# Swaps in a minibinder against bat interleukin-4

Target, interleukin-4 from Microchiroptera: MHLTSQLIPVLVCLLACTSNFIHGHKLILQEIIKTLNFRTVPKDWCMELTVADVLTAPKNTTENEVFCRATMVLRQIYKHHTCLNSRSLKKLDRNLSSMANMTNCPVNKDNMTTLKNFLERLKSIMQEKYAKS

Starting binder, 72 residues: GIEKILKEFIKEIRKAFSGFIKKIKEDNELMEDDDDEEENAIFFQFIFGKAAQKLVPILLKYTIKILKEENQ

Predicted complex (target, then binder):
Amino acid sequence: MHLTSQLIPVLVCLLACTSNFIHGHKLILQEIIKTLNFRTVPKDWCMELTVADVLTAPKNTTENEVFCRATMVLRQIYKHHTCLNSRSLKKLDRNLSSMANMTNCPVNKDNMTTLKNFLERLKSIMQEKYAKS
Amino acid sequence: GIEKILKEFIKEIRKAFSGFIKKIKEDNELMEDDDDEEENAIFFQFIFGKAAQKLVPILLKYTIKILKEENQ
């Protein structure tokens, strides 16, 4: 009696907190899109940088894999190039990584694309997820 | 008994949250000193909701088990 009477109020509080996940998910996507619209447009020469084409994924790719692979590409860029606002990229990295339950996912480098194409495709994917949330 | 149920509960919690705290610490290290307070609140609100989502089914499962044991 005593133990379950203590657990039930905790369960009720946790259930109330799960509604924050759905709202928070939408807010995180909105922040990602805002960053991609405003603060990550690089100089013309930077848009020609070659990055791994991780967003042209087959239909069996999970959401966790999309977010994780995107973070890995972004980390390679801001570690090695100064043409992008590193503050904006770190902010984008944190928001994308928070959407994934995994870290340090493998990145297939067999196919390459431009940074411009990568950012445009990332934005398109995030806009689609936002509309469906 | 209850002791066995609680040991299983703790084990399942540890398994479900393995790596979760480490990932949150890694994500939090990407914060800048001048990050705005609203953006940080959005981030932690989302993280708190994720933790709750992981915990709810486990807590429900073991609350039912404890209730059954207490009614024997």

The site has a largely hydrophobic helical stretch, target L3 to I28, and a more polar patch around target K90 to N101. The binder's second helix follows the stretch and reaches the patch, which its first helix and connecting loop also meet.

All structures are computed, and every effect on binding is a judgment drawn from a model's assessment of the predicted interface, with nothing measured. Each round starts from the parent, the best design so far, and swaps carry forward only where stated.

## Round 1: Q45R

Q45R leaves predicted binding unchanged. In the second helix, glutamine grazes target N20, H23, G24 and L27; arginine settles against N20 and H23 without evident benefit.

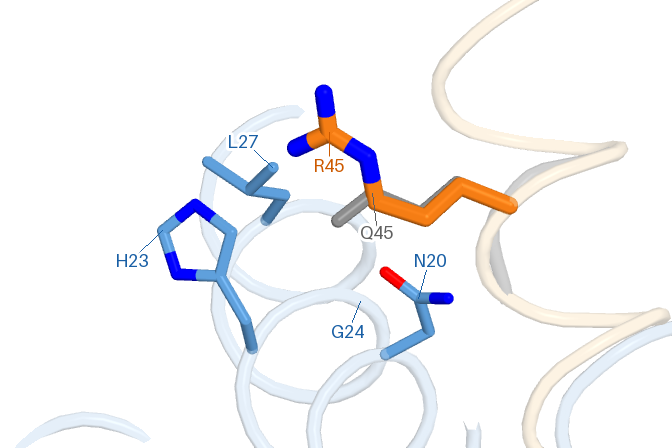
Q45R beside target N20, H23, G24 and L27, with the old side chain gray, the new orange and target residues blue. Each close-up shows one of several predicted models, with close polar atoms joined by dashes; the text goes by what most predictions agree on, which may be fewer bonds.

## Round 2: F46R

F46R is predicted to weaken binding. This second-helix ring nestles among target F21, G24, H25, I28, S98 and M99. With arginine the binder cannot be placed reliably, perhaps because this largely nonpolar pocket accommodates charge poorly.

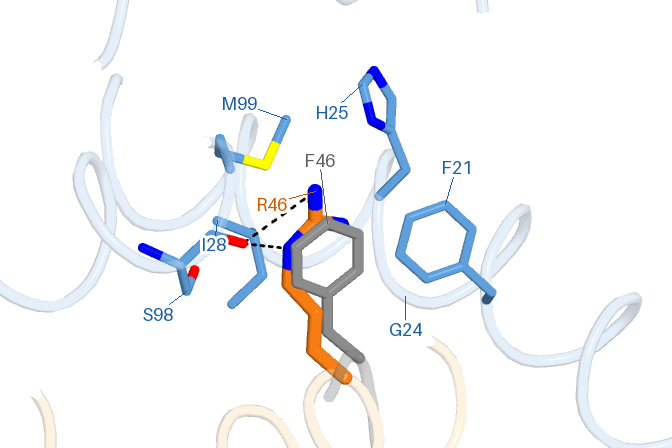
F46R with target F21, H25, I28 and M99.

## Round 3: D27E+E39D

D27E+E39D is predicted to be neutral. In the first helix, E27 keeps the hydrogen bond to target S97 and adds one to the S98 backbone. In the second, D39 preserves both the salt bridge to target K91 and the like-charge approach to target E31.

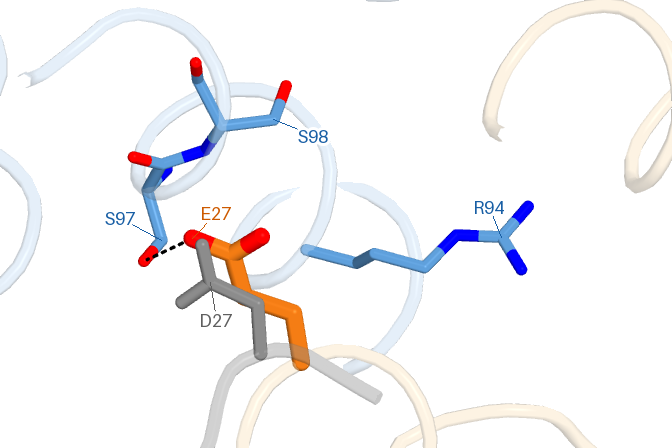
D27E with target R94, S97 and S98.

## Round 4: Q53V

Computed binding goes up with Q53V, which joins the parent. Glutamine in the second helix leans on target F21, whereas valine meets both T18 and F21. A compact hydrophobic group probably suits this surface better than an amide.

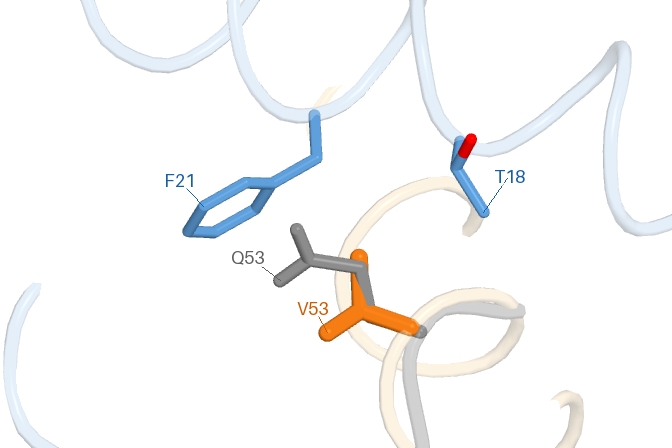
Q53V with target T18 and F21.

## Round 5: I2V

I2V is predicted to be harmless. Near the binder's N-terminus, either side chain only brushes target L3, so there is little to lose.

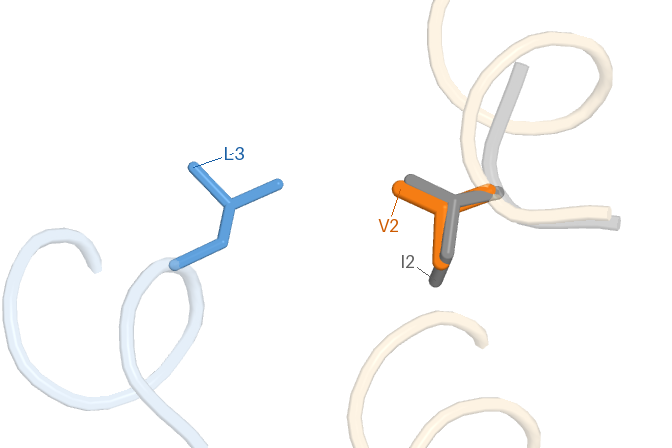
I2V with target L3.

## Round 6: A52V+E70W

A52V+E70W reduces predicted binding. Midway along the second helix, alanine fits against target C17 and T18, but valine only skims C17. Near that helix's end, tryptophan loses glutamate's hydrogen bonds to target T4 and the M1 and L3 backbone. Either swap could be responsible.

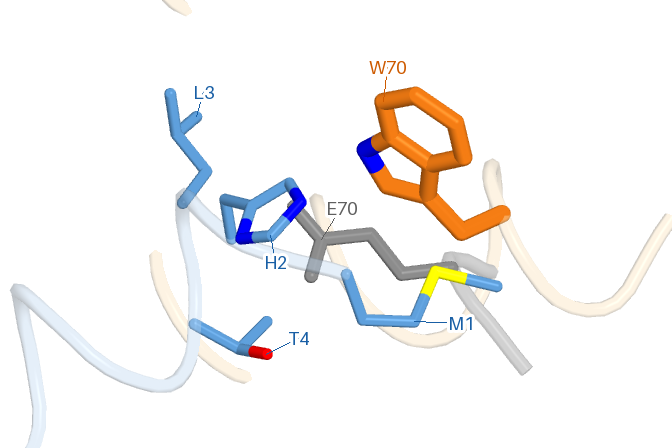
E70W with target M1 through T4.

## Round 7: D27N+F46L

D27N+F46L is predicted to be deleterious. N27 gives up a salt bridge to target R75 and a hydrogen bond to target S97. L46 retains the ring's neighbors but may fill their pocket less completely; the two effects cannot be separated.

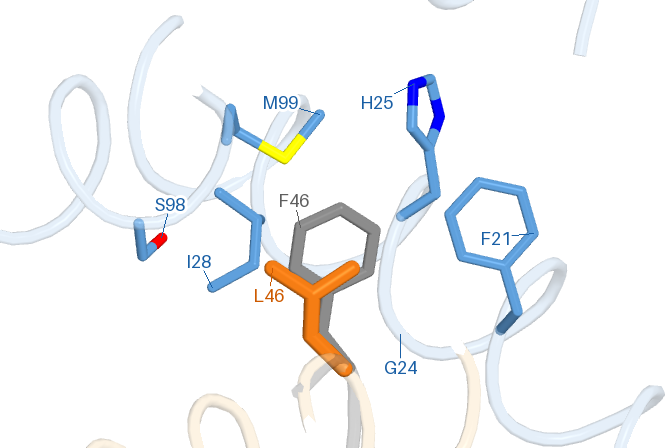
F46L with target F21, H25, I28 and M99.

## Round 8: N40W+L60W

With N40W+L60W, both in the second helix, computed binding goes down. W40 loses the hydrogen bond to target R94, while W60 touches target L11 as leucine does. The missing bond or the added bulk may account for the drop.

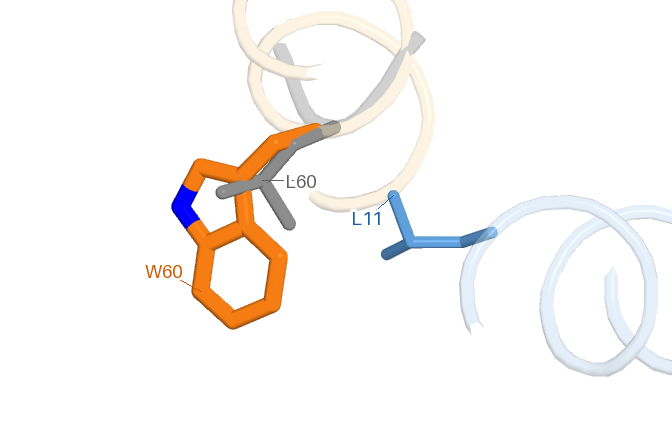
L60W with target L11.

## Round 9: I66Q+E70T

I66Q+E70T is predicted to weaken binding greatly. Late in the second helix, Q66 still meets target L3 and T4 but puts a polar group beside a leucine. T70 seems too short to reach the target's N-terminus, and glutamate's hydrogen bonds disappear.

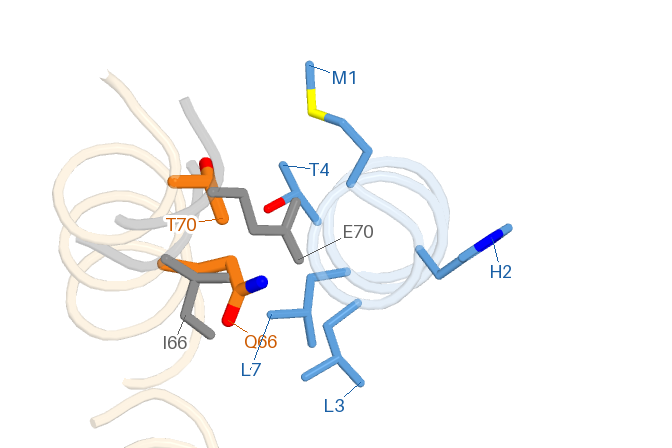
I66Q+E70T with target M1 through T4 and L7.

## Round 10: L30N+E70W

Predicted binding is sharply reduced by L30N+E70W. The loop leucine rests against target D93 and R94, whereas asparagine merely grazes target K90. W70 touches target L3 without replacing the hydrogen bonds, so both ends of the interface appear to loosen.

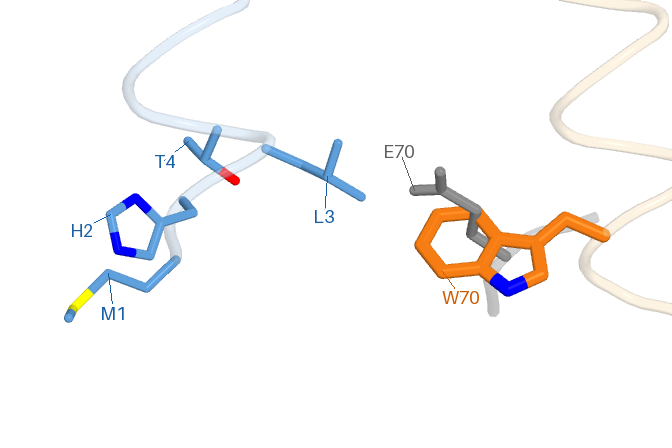
E70W with target M1 through T4.

## Round 11: L30M+A52R

L30M+A52R is predicted to be very harmful. No dependable bound arrangement emerges, leaving the new contacts unknown. Arginine may crowd target C17 and T18 where alanine fits, though the loop methionine could contribute.

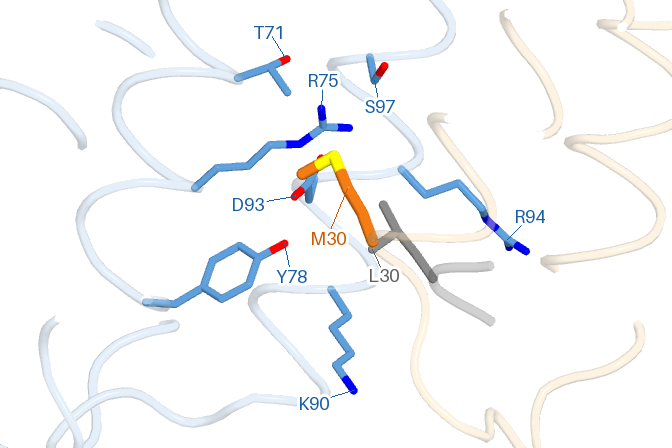
L30M, overlaid on the parent's pose, with target R75, Y78, D93 and R94.

## Round 12: F46N

Computed binding goes down steeply with F46N. Asparagine touches target I28 and hydrogen-bonds to the S98 backbone, but abandons the rest of the pocket. Together with F46R, this suggests that the position needs hydrophobic bulk.

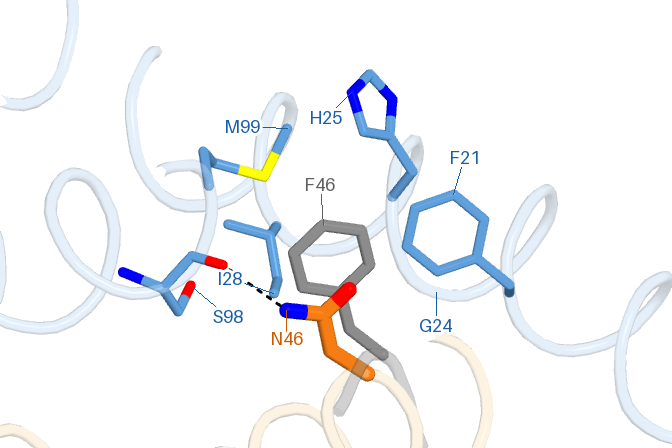
F46N with target F21, I28, S98 and M99.

## Round 13: I2T+N71Q

Predicted binding is unchanged by I2T+N71Q. Binder position 2 stays at the fringe of target L3, and position 71, at the opposite end, makes no lasting contact with either side chain.

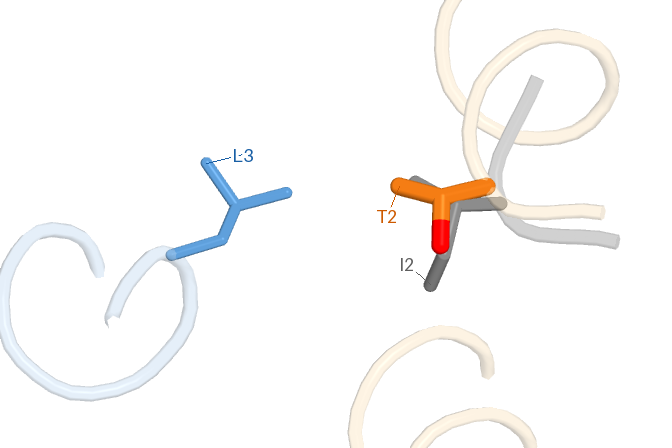
I2T with target L3.

## Round 14: E39Q+T63M

E39Q+T63M is predicted to strengthen binding and becomes the parent. Q39 gives up the salt bridge to target K91 but replaces a likely repulsion from target E31 with a hydrogen bond. Farther along the second helix, T63 hardly reaches the target, while methionine lies against its hydrophobic L7, I8 and L11. Both changes are plausible contributors, and neither is tested alone.

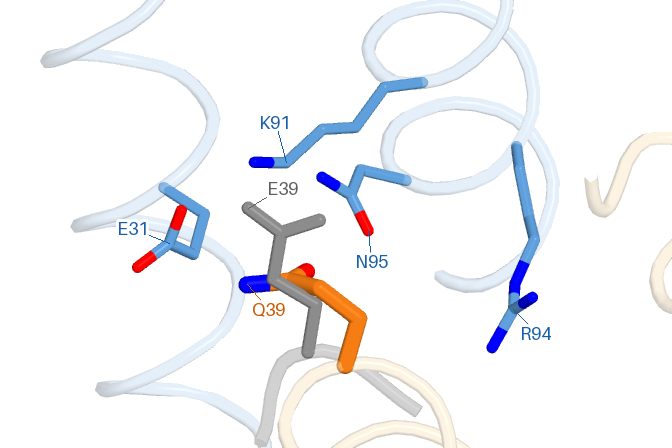
E39Q with target E31, K91, R94 and N95.

## Round 15: M63N+E70M

M63N+E70M is predicted to be harmful. N63 loses the contacts with target L7, I8 and L11, and M70 loses the hydrogen bonds to target H2, L3 and T4. The chemistry seems mismatched twice: polar at a greasy patch, nonpolar beside hydrogen-bond donors.

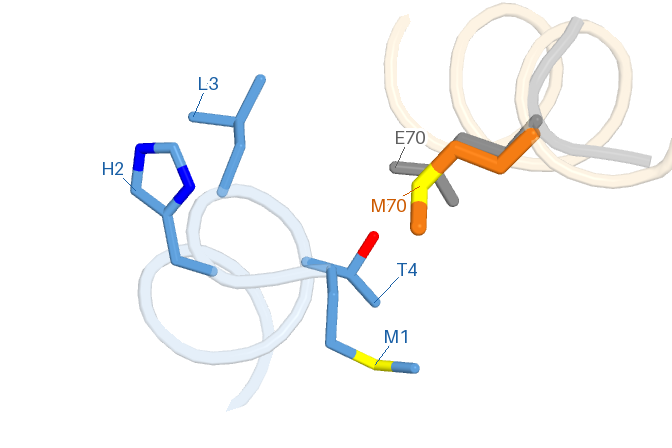
E70M with target M1 through T4.

## Round 16: D27E

D27E alone leaves computed binding about level. The longer acid keeps its bond to target S97 and again reaches S98. Meanwhile binder K50 loses its hydrogen bond to target N101, possibly offsetting the gain.

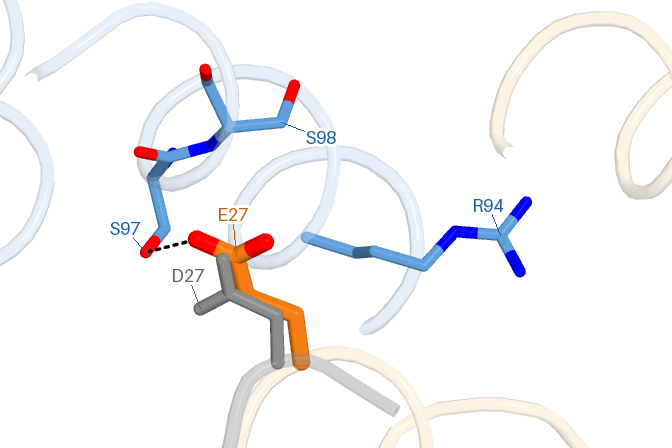
D27E with target R94, S97 and S98.

## Round 17: N40E+L67Y

N40E+L67Y is predicted to be neutral. Near the second helix's end, Y67 preserves leucine's contacts with target T4. E40 drops the hydrogen bond to target R94, which suggests that this bond alone does not explain round 8.

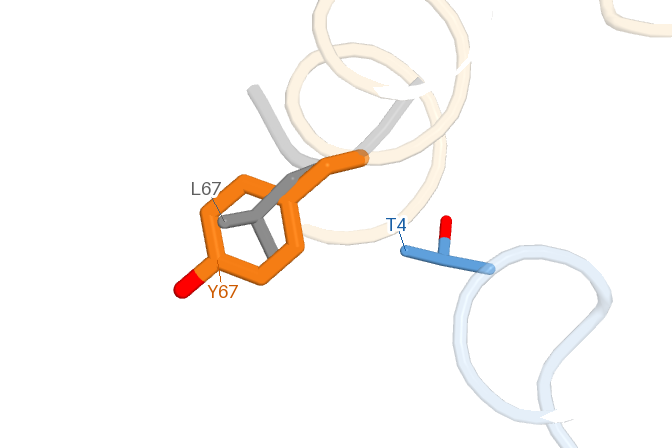
L67Y with target T4.

## Round 18: E32K+D34H

E32K+D34H makes no clear difference to predicted binding. These loop positions lose their salt bridges to target K90 and R87, respectively, although histidine rests against both residues. Binder D27 gains a bridge to target R94, so the charge pairs here may be replaceable.

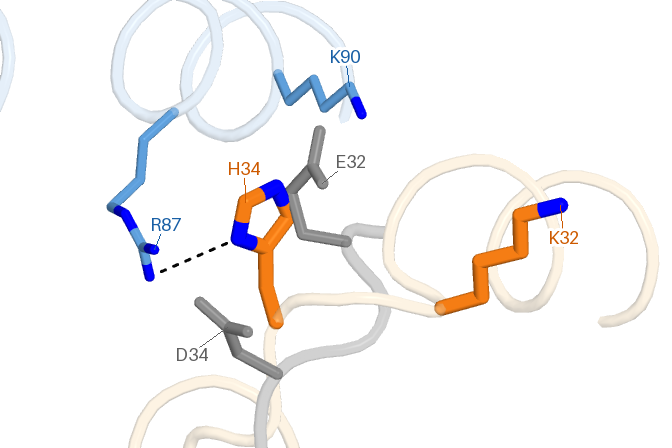
E32K+D34H with target R87 and K90.

## Round 19: F43Y+Q45Y

Predicted binding is improved by F43Y+Q45Y, and both second-helix swaps are kept. Y43 meets target R94 and S98 as phenylalanine does. Y45 extends glutamine's contact with target N20 across H23, G24 and L27. That broader coverage is a plausible cause, though neither swap is isolated.

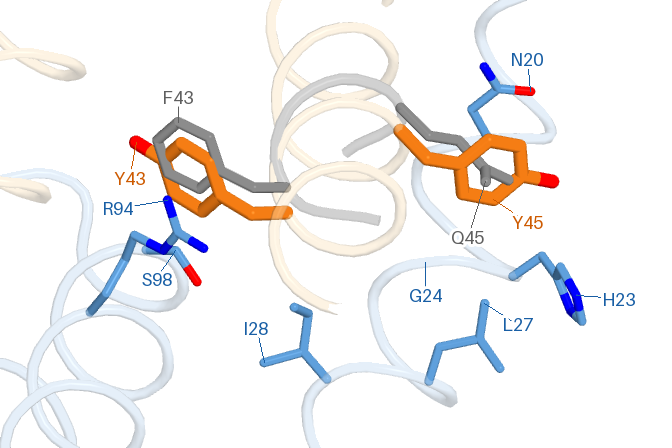
F43Y+Q45Y with target N20, H23, G24, L27, R94 and S98.

## The final design: E39Q+F43Y+Q45Y+Q53V+T63M

The best design overall comes from round 19, and its predicted binding is greatly improved over the start.

Final sequence: GIEKILKEFIKEIRKAFSGFIKKIKEDNELMEDDDDEEQNAIYFYFIFGKAAVKLVPILLKYMIKILKEENQ

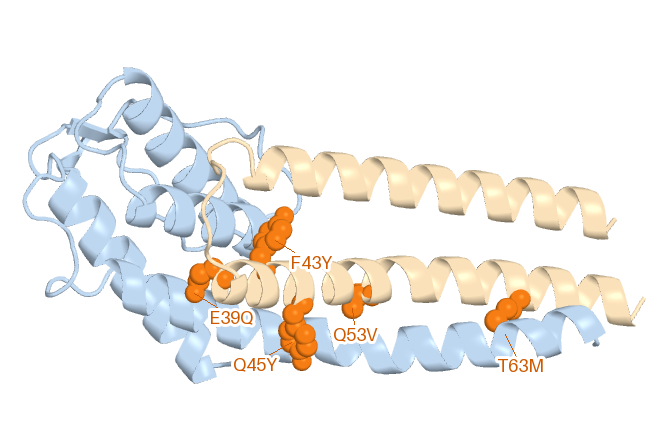
The final complex, with the target pale blue, the binder pale orange and side chains that differ from the start as orange spheres.

## What this target wants

The predictions favor a long binder helix with a hydrophobic face. The clearest single-swap evidence supports phenylalanine at 46, in the pocket around target F21, I28 and M99, and valine at 53, against target T18 and F21. Paired swaps support neutral Q39 beside target E31 together with M63 against target L7, I8 and L11, as well as tyrosines at binder 43 and 45.

Less directly, the predictions favor keeping a small residue at binder 52, aliphatic residues at 30, 60 and 66, an acid at 27, and glutamate at 70 to bond with the target's N-terminus. Every replacement of E70 comes with reduced predicted binding, though always alongside another swap. Binder positions 2, 32, 34, 67 and 71 tolerate the changes tried.

The main thing to avoid is a polar or charged residue at binder 46. The paired swaps also caution against bulk at 52, tryptophans at 40 and 60, and amides at 30, 63 and 66.